Client: My target is a STAS domain-containing protein from Planctomycetota: MSDWISGMSQNKQLFEFEVSADTLLLTVNGPFMEFRDSDVRNAYNEAYRLLSQPGARHLLVDFSRLEYFGSTFVGILIRLARKVRQCGGETVLCSLAANMQEMLRTLMLLENTKTDFVMKPFADLPQALAYLQSLPPVS

The starting design is a 66-residue minibinder: SSAALRPRLNALVTKAVRRMKRKGASEDLIQRIKDVPTSGGPLKWGIVAAKAALILFPDPNDDDDN

Here is the predicted structure of the unmutated complex.
């Protein structure tokens, strides 16, 4: 009887995850940042676990459902982007509202050559996926 | 309340700027954070920016930033 899973679908997960090709797609559930610390930690741990498995090398973060984030979420983005870079992948962001994109640019996270990572923004999910598909395969 | 947000923002920016200078942050980044209180933007968003700057330059011996 599979309705048990359907009946539990009204969850309050911070992230939705999908692994496709070599990319972990992380969709941030919104619209606001009022997440409990345990939800944030669990979401980080799950993303980290998925990025540690063979096959998931790149991180794509989809902001289409989110209107606002807090500093704890920025910390998560930084930690994940560093892990991805250390493993030879890229972190890309898509569908950022103007206020959130300006925040990340103010912090120099989108074009900072002095960090061991960068987060590349794209207008929407198809453009971000096309960019990742254009990258050379790792052998 | 919004009446409490401006003093909190000012205090966080002062702390963030001081820490960034000690940790060798670029002058560009320091100036961007210094300008947050006068940017005309929402105070809550400025607080997020100041806190995120502290996360970028962590100090394990200074845990009272929360």
């Amino acid at each position: 009887m599979s309705d048990w899973i359907s009946g539990m679908s009204q969850n309050k997960q911070l992230f939705e995850f999908e692994v496709s090709a070599d990319t972990l797609l992380l969709t941030v559930n919104g619209p606001f940042m009022e997440f409990r610390d345990s939800d944030v930690r669990n979401a980080y741990n799950e993303a980290y676990r998925l990025l540690s498995q063979p096959g998931a090398r790149h991180l794509l973060v989809d902001f289409s459902r989110l209107e606002y984030f807090g500093s704890t979420f920025v910390g998560i983005l930084i930690r994940l982007a560093r892990k991805v870079r250390q493993c030879g992948g890229e972190t890309v962001l898509c569908s950022l509202a103007a206020n959130m994109q300006e925040m990340l640019r103010t912090l120099m996270l989108l074009e900072n050559t002095k960090t061991d990572f960068v987060m590349k923004p794209f207008a929407d999910l198809p453009q971000a996926l096309a960019y990742l598909q254009s990258l050379p395969p790792v052998s | 309340s919004s009446a409490a947000l401006r003093p909190r923002l000012n205090a966080l920016v002062t702390k963030a700027v001081r820490r960034m200078k000690r940790k060798g942050a670029s002058e560009d980044l320091i100036q961007r954070i210094k300008d947050v209180p006068t940017s005309g933007g929402p105070l809550k968003w400025g607080i997020v920016a100041a806190k995120a700057a502290l996360i970028l330059f962590p100090d394990p011996n200074d845990d009272d930033d929360n």

Where do they meet?

Consultant: Binder helix 3 lies across a largely hydrophobic target patch that includes Y68, S71, V74, I78, M103 and L107, while helix 2 meets target R105 through M108. Below, every edited position is the binder's, and residues numbered 68 or higher are the target's. The structures and all effects on binding come from computation, not experiment.

Client: What does W45L+A49I do? W45 touches target Y68, F69, N99, M100 and M103, and A49 touches M103.

Consultant: Predicted binding is improved, making this the current lead. L45 keeps Y68 and M103 and adds a backbone hydrogen bond to Y68, while I49 also reaches L107. Isoleucine may fill the hydrophobic surface better, though either edit could be responsible.

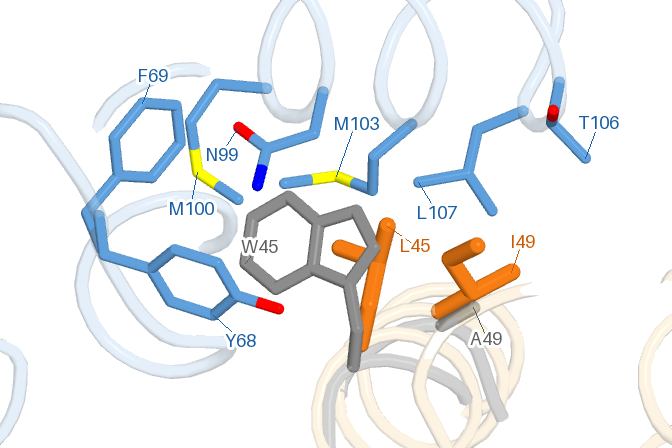
W45L+A49I near target Y68, M103 and L107, with old side chains gray, new ones orange and target residues blue. Throughout, dashed lines are the polar contacts of just the one model drawn; some don't hold up in repeat predictions, and the text doesn't count them.

Client: And D28E+L56I? D28 grazes target M108, and L56 rests on I78 and L109.

Consultant: The pair is predicted to be beneficial and joins the current lead. E28 still only grazes M108, whereas I56 adds L107, so a snugger hydrophobic fit is a plausible, unisolated cause.

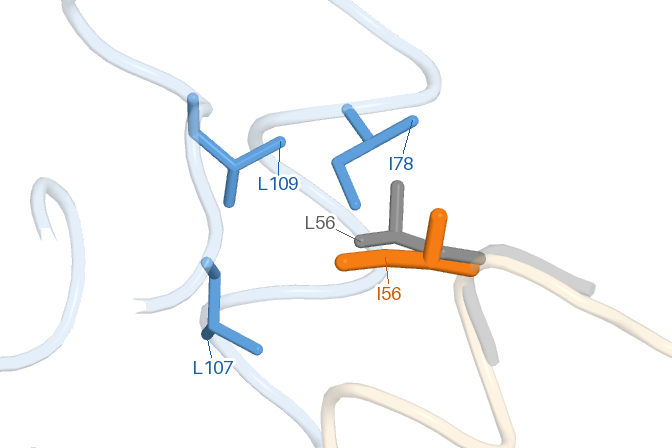
L56I beside target I78, L107 and L109.

Client: What about I33R+L45A+I49M? I33 brushes target T106 and L107, L45 contacts N99 and M103, and I49 contacts M103 and L107.

Consultant: Predicted binding is sharply reduced. The model cannot place this variant reliably, so there are no contacts to interpret. Lost hydrophobic packing is only a guess.

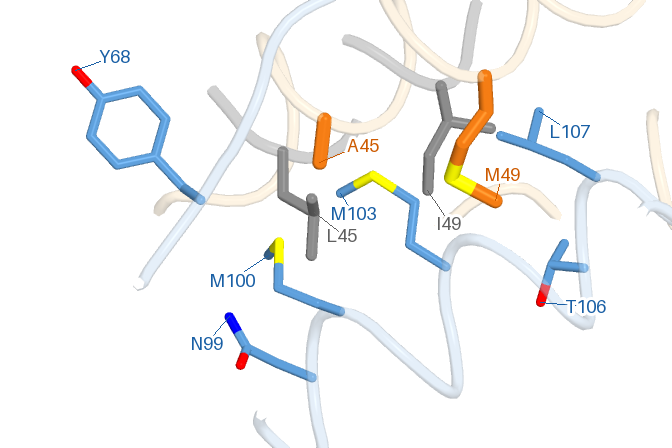
L45A+I49M with target N99, M103 and L107.

Client: How does I33F+K44W fare? I33 lightly touches target T106 and L107, as K44 does Y68.

Consultant: It is far inferior by the score. F33 meets L107 and W44 meets Y68 and M100, but binder L45 loses M103. The large rings may disturb the neighboring fit.

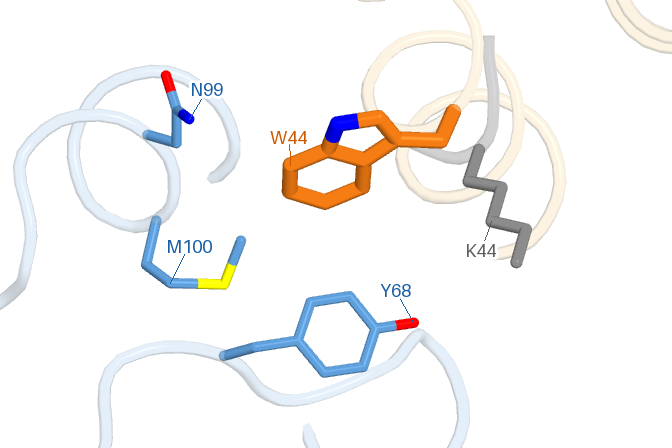
K44W near target Y68, N99 and M100.

Client: And V48I+K51E? V48 sits against target Y68, G70, S71 and M103, and K51 skims S71.

Consultant: This variant is less likely to bind, by the model. The binder sits differently, and neither new residue holds a steady contact, which leaves the cause unclear.

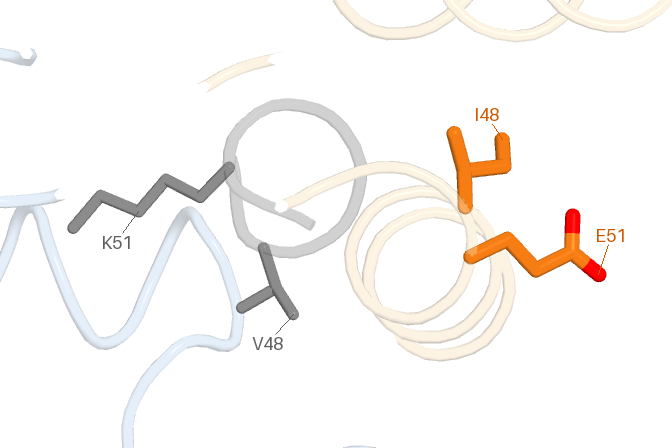
V48I+K51E, with the old binder laid onto the new pose.

Client: What of R8E+G41M+V48D? Of these, only V48 steadily touches the target, at Y68, G70, S71 and M103.

Consultant: Predicted binding is greatly improved, and this becomes the current lead. D48 lies against Y68 and hydrogen-bonds to it, while E8 and M41 make no lasting contact. A polar partner probably suits that tyrosine, though the other edits could contribute indirectly.

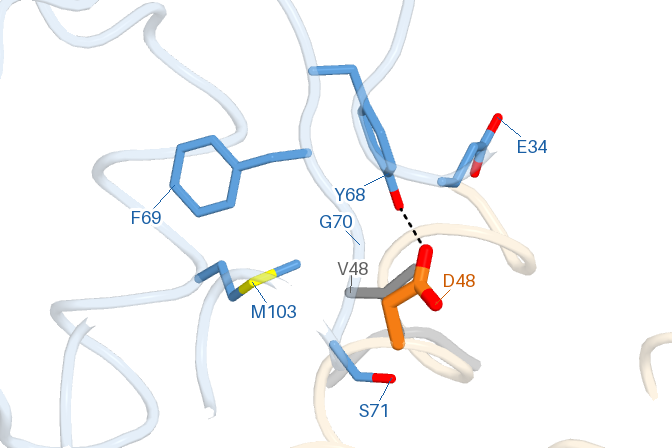
V48D among target Y68, G70, S71 and M103.

Client: Then V36R+D48S? V36 grazes target T106, and D48 has that hold on Y68.

Consultant: It is predicted to diminish binding greatly. R36 gains a salt bridge to target E102 and contacts T106, while S48 keeps the hydrogen bond but loses the packing against Y68. Serine may be too short, and the new charge pair does not rescue the variant.

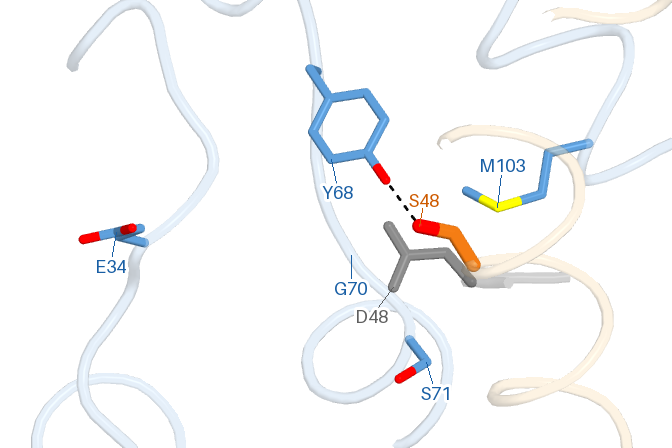
D48S near target Y68, G70 and S71.

Client: What about R32M+K44R+A52V? R32 hydrogen-bonds to target R105's backbone and touches T106 and M108. K44 lies on Y68 with a backbone hydrogen bond, and A52 contacts S71, V74 and L107.

Consultant: The set is predicted to be strongly deleterious. M32 retains only T106, R44 hardly reaches Y68, and V52 keeps alanine's partners. The lost hydrogen bonds may be the cost, or valine may crowd a tight spot.

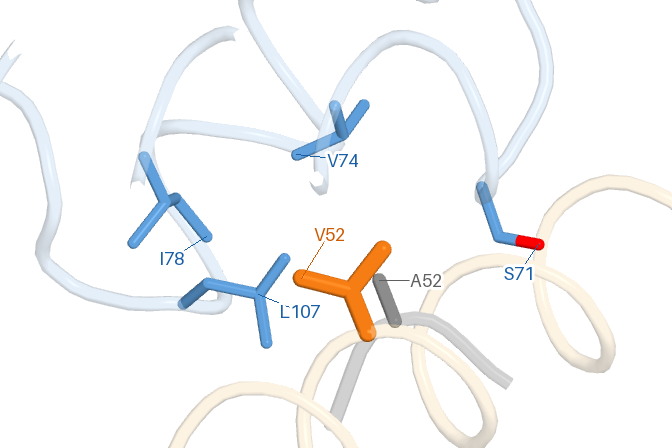
A52V facing target S71, V74 and L107.

Client: And L29F+L45F? L29 contacts target L107 and M108, and L45 contacts Y68, N99 and M103.

Consultant: By the model, it is much less likely to bind. Both rings keep those partners and F45 adds M100, but binder A52 loses S71. Extra bulk perhaps keeps the helices from seating well.

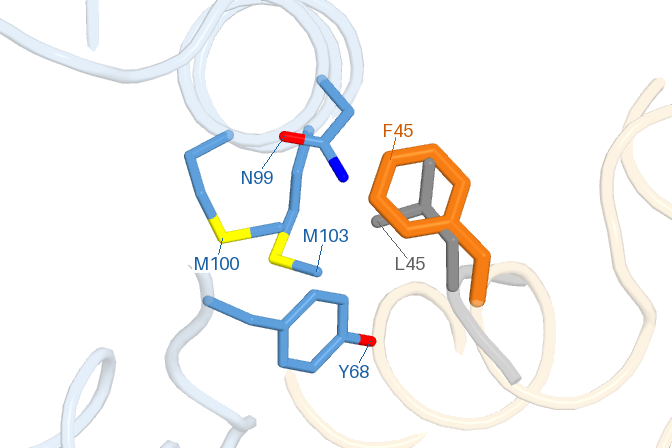
L45F beside target Y68, N99, M100 and M103.

Client: How about L45V+K51F? L45 spans target Y68, N99 and M103, and K51 skims S71.

Consultant: Predicted binding is reduced. F51 still only skims S71, and V45 loses M103, suggesting that valine lacks the reach.

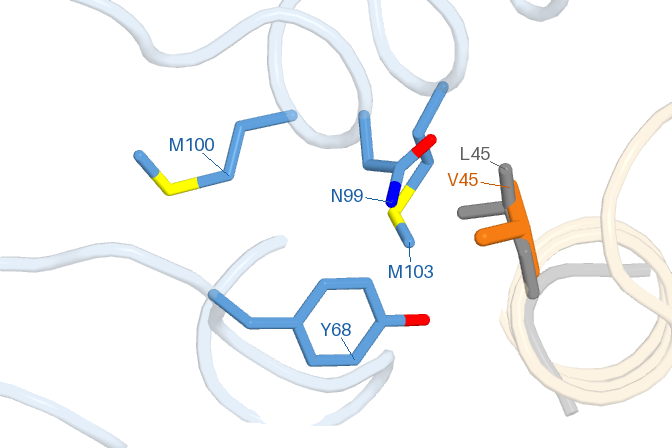
L45V with target Y68, N99 and M103.

Client: And E28Y+I33Y? E28 now rests on target M108, and I33 brushes T106 and L107.

Consultant: By the score, it is far inferior. Y28 keeps M108 and Y33 settles against L107, while binder L29 and I49 both lose L107. The ring at 33 may displace better packing.

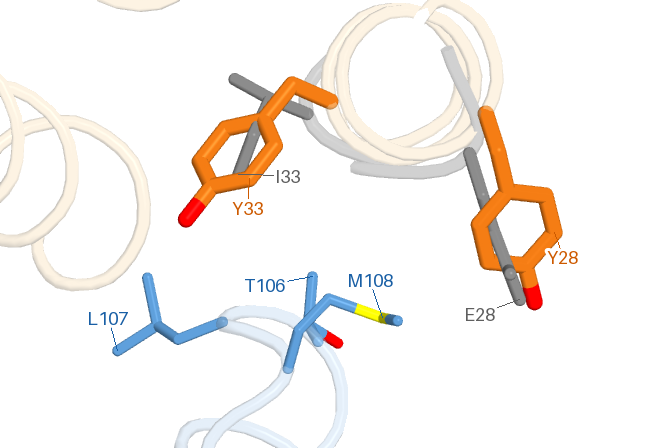
E28Y+I33Y near target T106, L107 and M108.

Client: What does A11D+T14S+D48S do? A11 and T14, in helix 1, lack steady target contacts, while D48 engages Y68.

Consultant: It is predicted to diminish binding. D11 and S14 stay off the interface, S48 again keeps only the hydrogen bond, and binder L45 loses M103. Both serine variants hint that aspartate's packing matters, though neither isolates it.

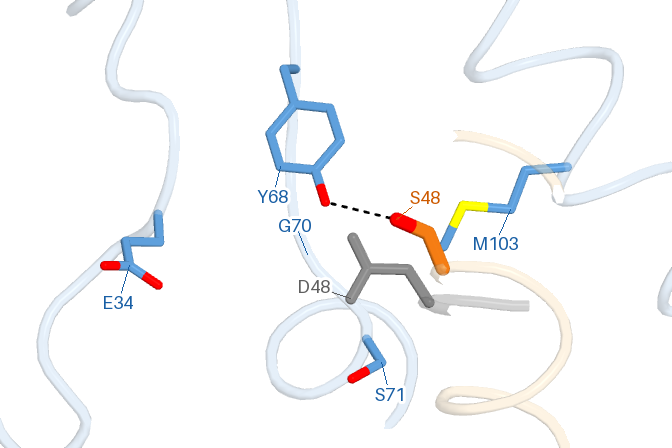
D48S beside target Y68 and M103.

Client: And V36F+L45V+I56V? V36 grazes target T106, L45 touches Y68, N99 and M103, and I56 touches I78, L107 and L109.

Consultant: Predicted binding is greatly reduced. F36 has no stable contact, V45 retains only Y68, and V56 scarcely reaches I78. The shorter side chains probably loosen both ends of helix 3.

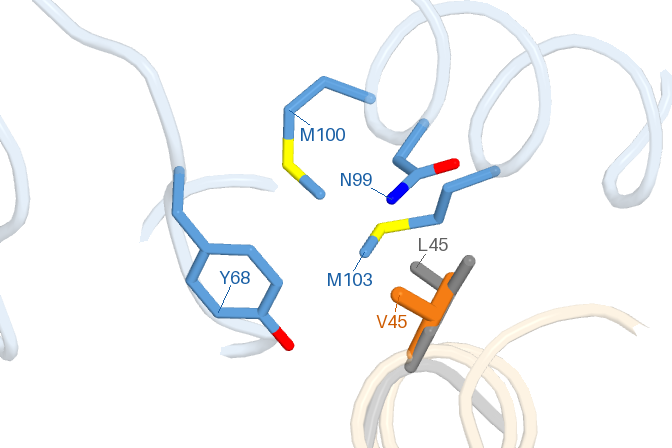
L45V near target Y68, N99 and M103.

Client: What of P37R+I49T+F57Y? Loop residues P37 and F57 have no steady target contact, and I49 touches M103, T106 and L107.

Consultant: Predicted binding is essentially unchanged, so the current lead stays. R37 and Y57 remain off the interface. T49 keeps the same partners, perhaps because threonine branches like isoleucine.

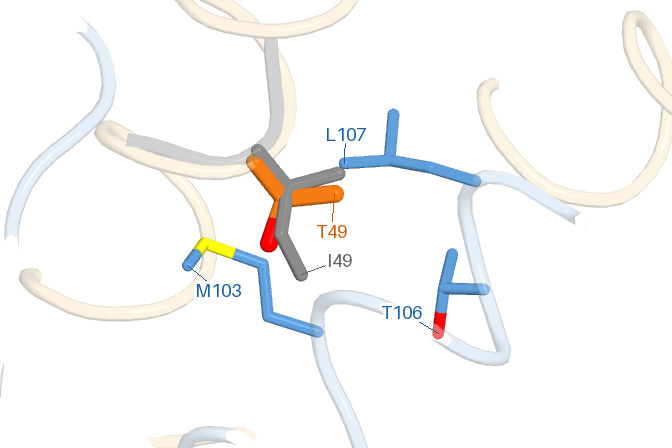
I49T facing target M103, T106 and L107.

Client: And L45Y+A53L? L45 lies against target Y68, N99 and M103, and A53 just reaches L107.

Consultant: This pair is predicted to be highly deleterious. Y45 hydrogen-bonds to the backbone of N99 and M103, and L53 contacts L107, but neither Y45 nor binder D48 packs against Y68. The new bonds seemingly cannot offset that disruption.

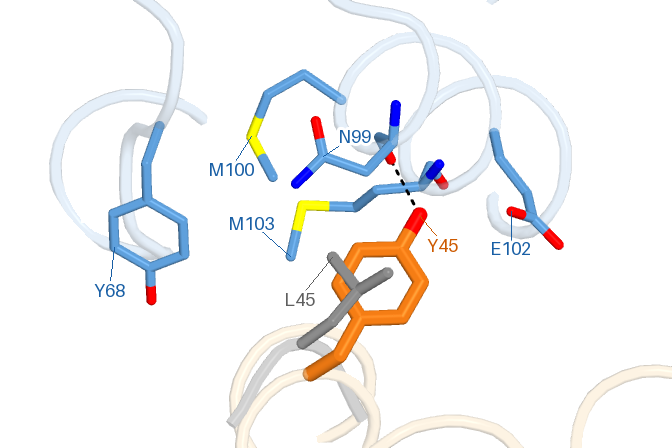
L45Y among target Y68, N99 and M103.

Client: How about P7A+D35N+F57Y? None of the old residues steadily touches the target.

Consultant: It is predicted to be about neutral and is not carried forward. The replacements also stay off the interface, which likely explains why.

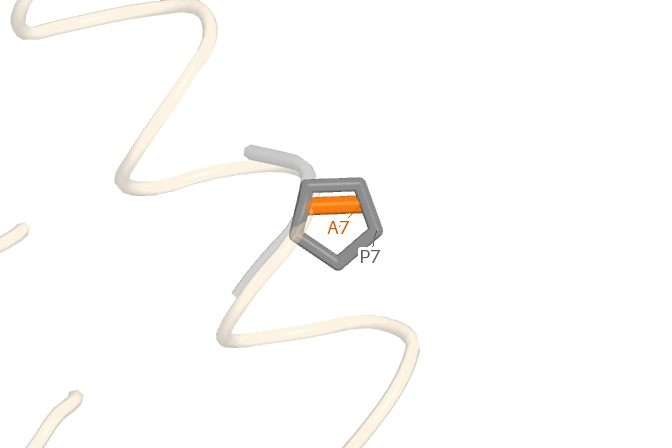
P7A, with no target residue close enough to draw.

Client: And K44E+D48G? Both old residues lie against target Y68 and hydrogen-bond with it.

Consultant: The variant is inferior by the score. E44 loses steady contact, and G48 only brushes S71 and M103. Releasing Y68 is the likely cost, and glycine may also destabilize the helix.

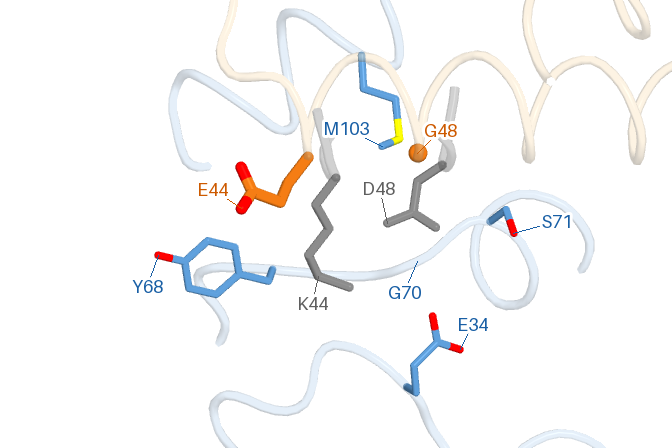
K44E+D48G near target Y68, S71 and M103.

Client: What about R32L+K44A+I55L? R32 engages target R105, T106 and M108, K44 holds Y68, and I55 touches S71.

Consultant: Predicted binding is reduced. L32 keeps T106 and M108 but cannot hydrogen-bond to R105's backbone, A44 only grazes Y68, and L55 keeps S71. Again the hydrogen bonds at 32 and 44 may matter, though they are lost together.

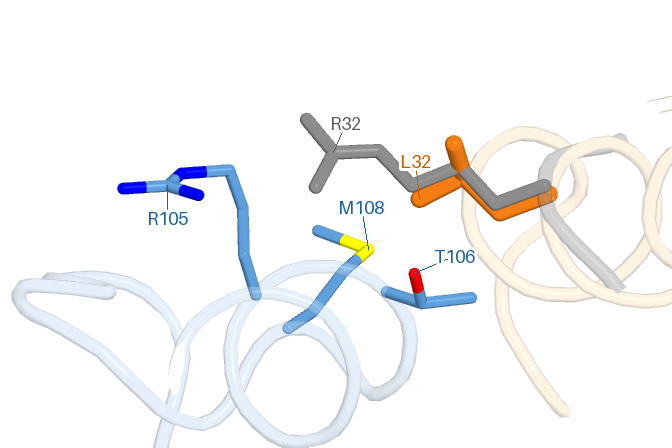
R32L beside target R105, T106 and M108.

Client: Which design is best overall?

Consultant: The one combining W45L+A49I, D28E+L56I and R8E+G41M+V48D. It has a confidently predicted interface and is far superior to the start by the score: SSAALRPELNALVTKAVRRMKRKGASEELIQRIKDVPTSGMPLKLGIDIAKAALIIFPDPNDDDDN

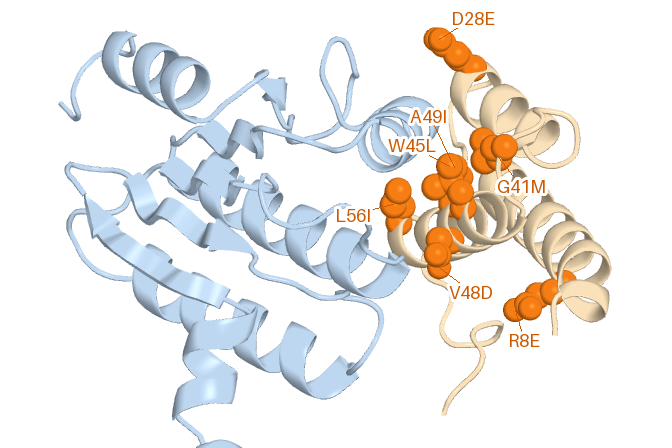
The final complex, with the target pale blue, the binder pale orange and side chains that differ from the start as orange spheres.

Client: So what does this target want from a binder?

Consultant: The predictions favor medium-sized aliphatic side chains over its hydrophobic patch: binder L45 on target M103, I49 on M103 and L107, I56 on I78, L107 and L109, and L29 on L107 and M108. Threonine appears tolerated at 49. The best design also keeps a small A52 against V74, with I55 on S71 and E28 on M108.

Around that core they favor hydrogen bonds, from binder K44 and D48 to target Y68, and from R32 to R105's backbone despite the like charges. Variants with aromatics at 33 or 45, side chains shorter than leucine at 45, or serine or glycine in place of D48 are disfavored. Because edits come in groups, these preferences are inferences, but added contacts seem to help little when they cost the hold on Y68, M103 or L107.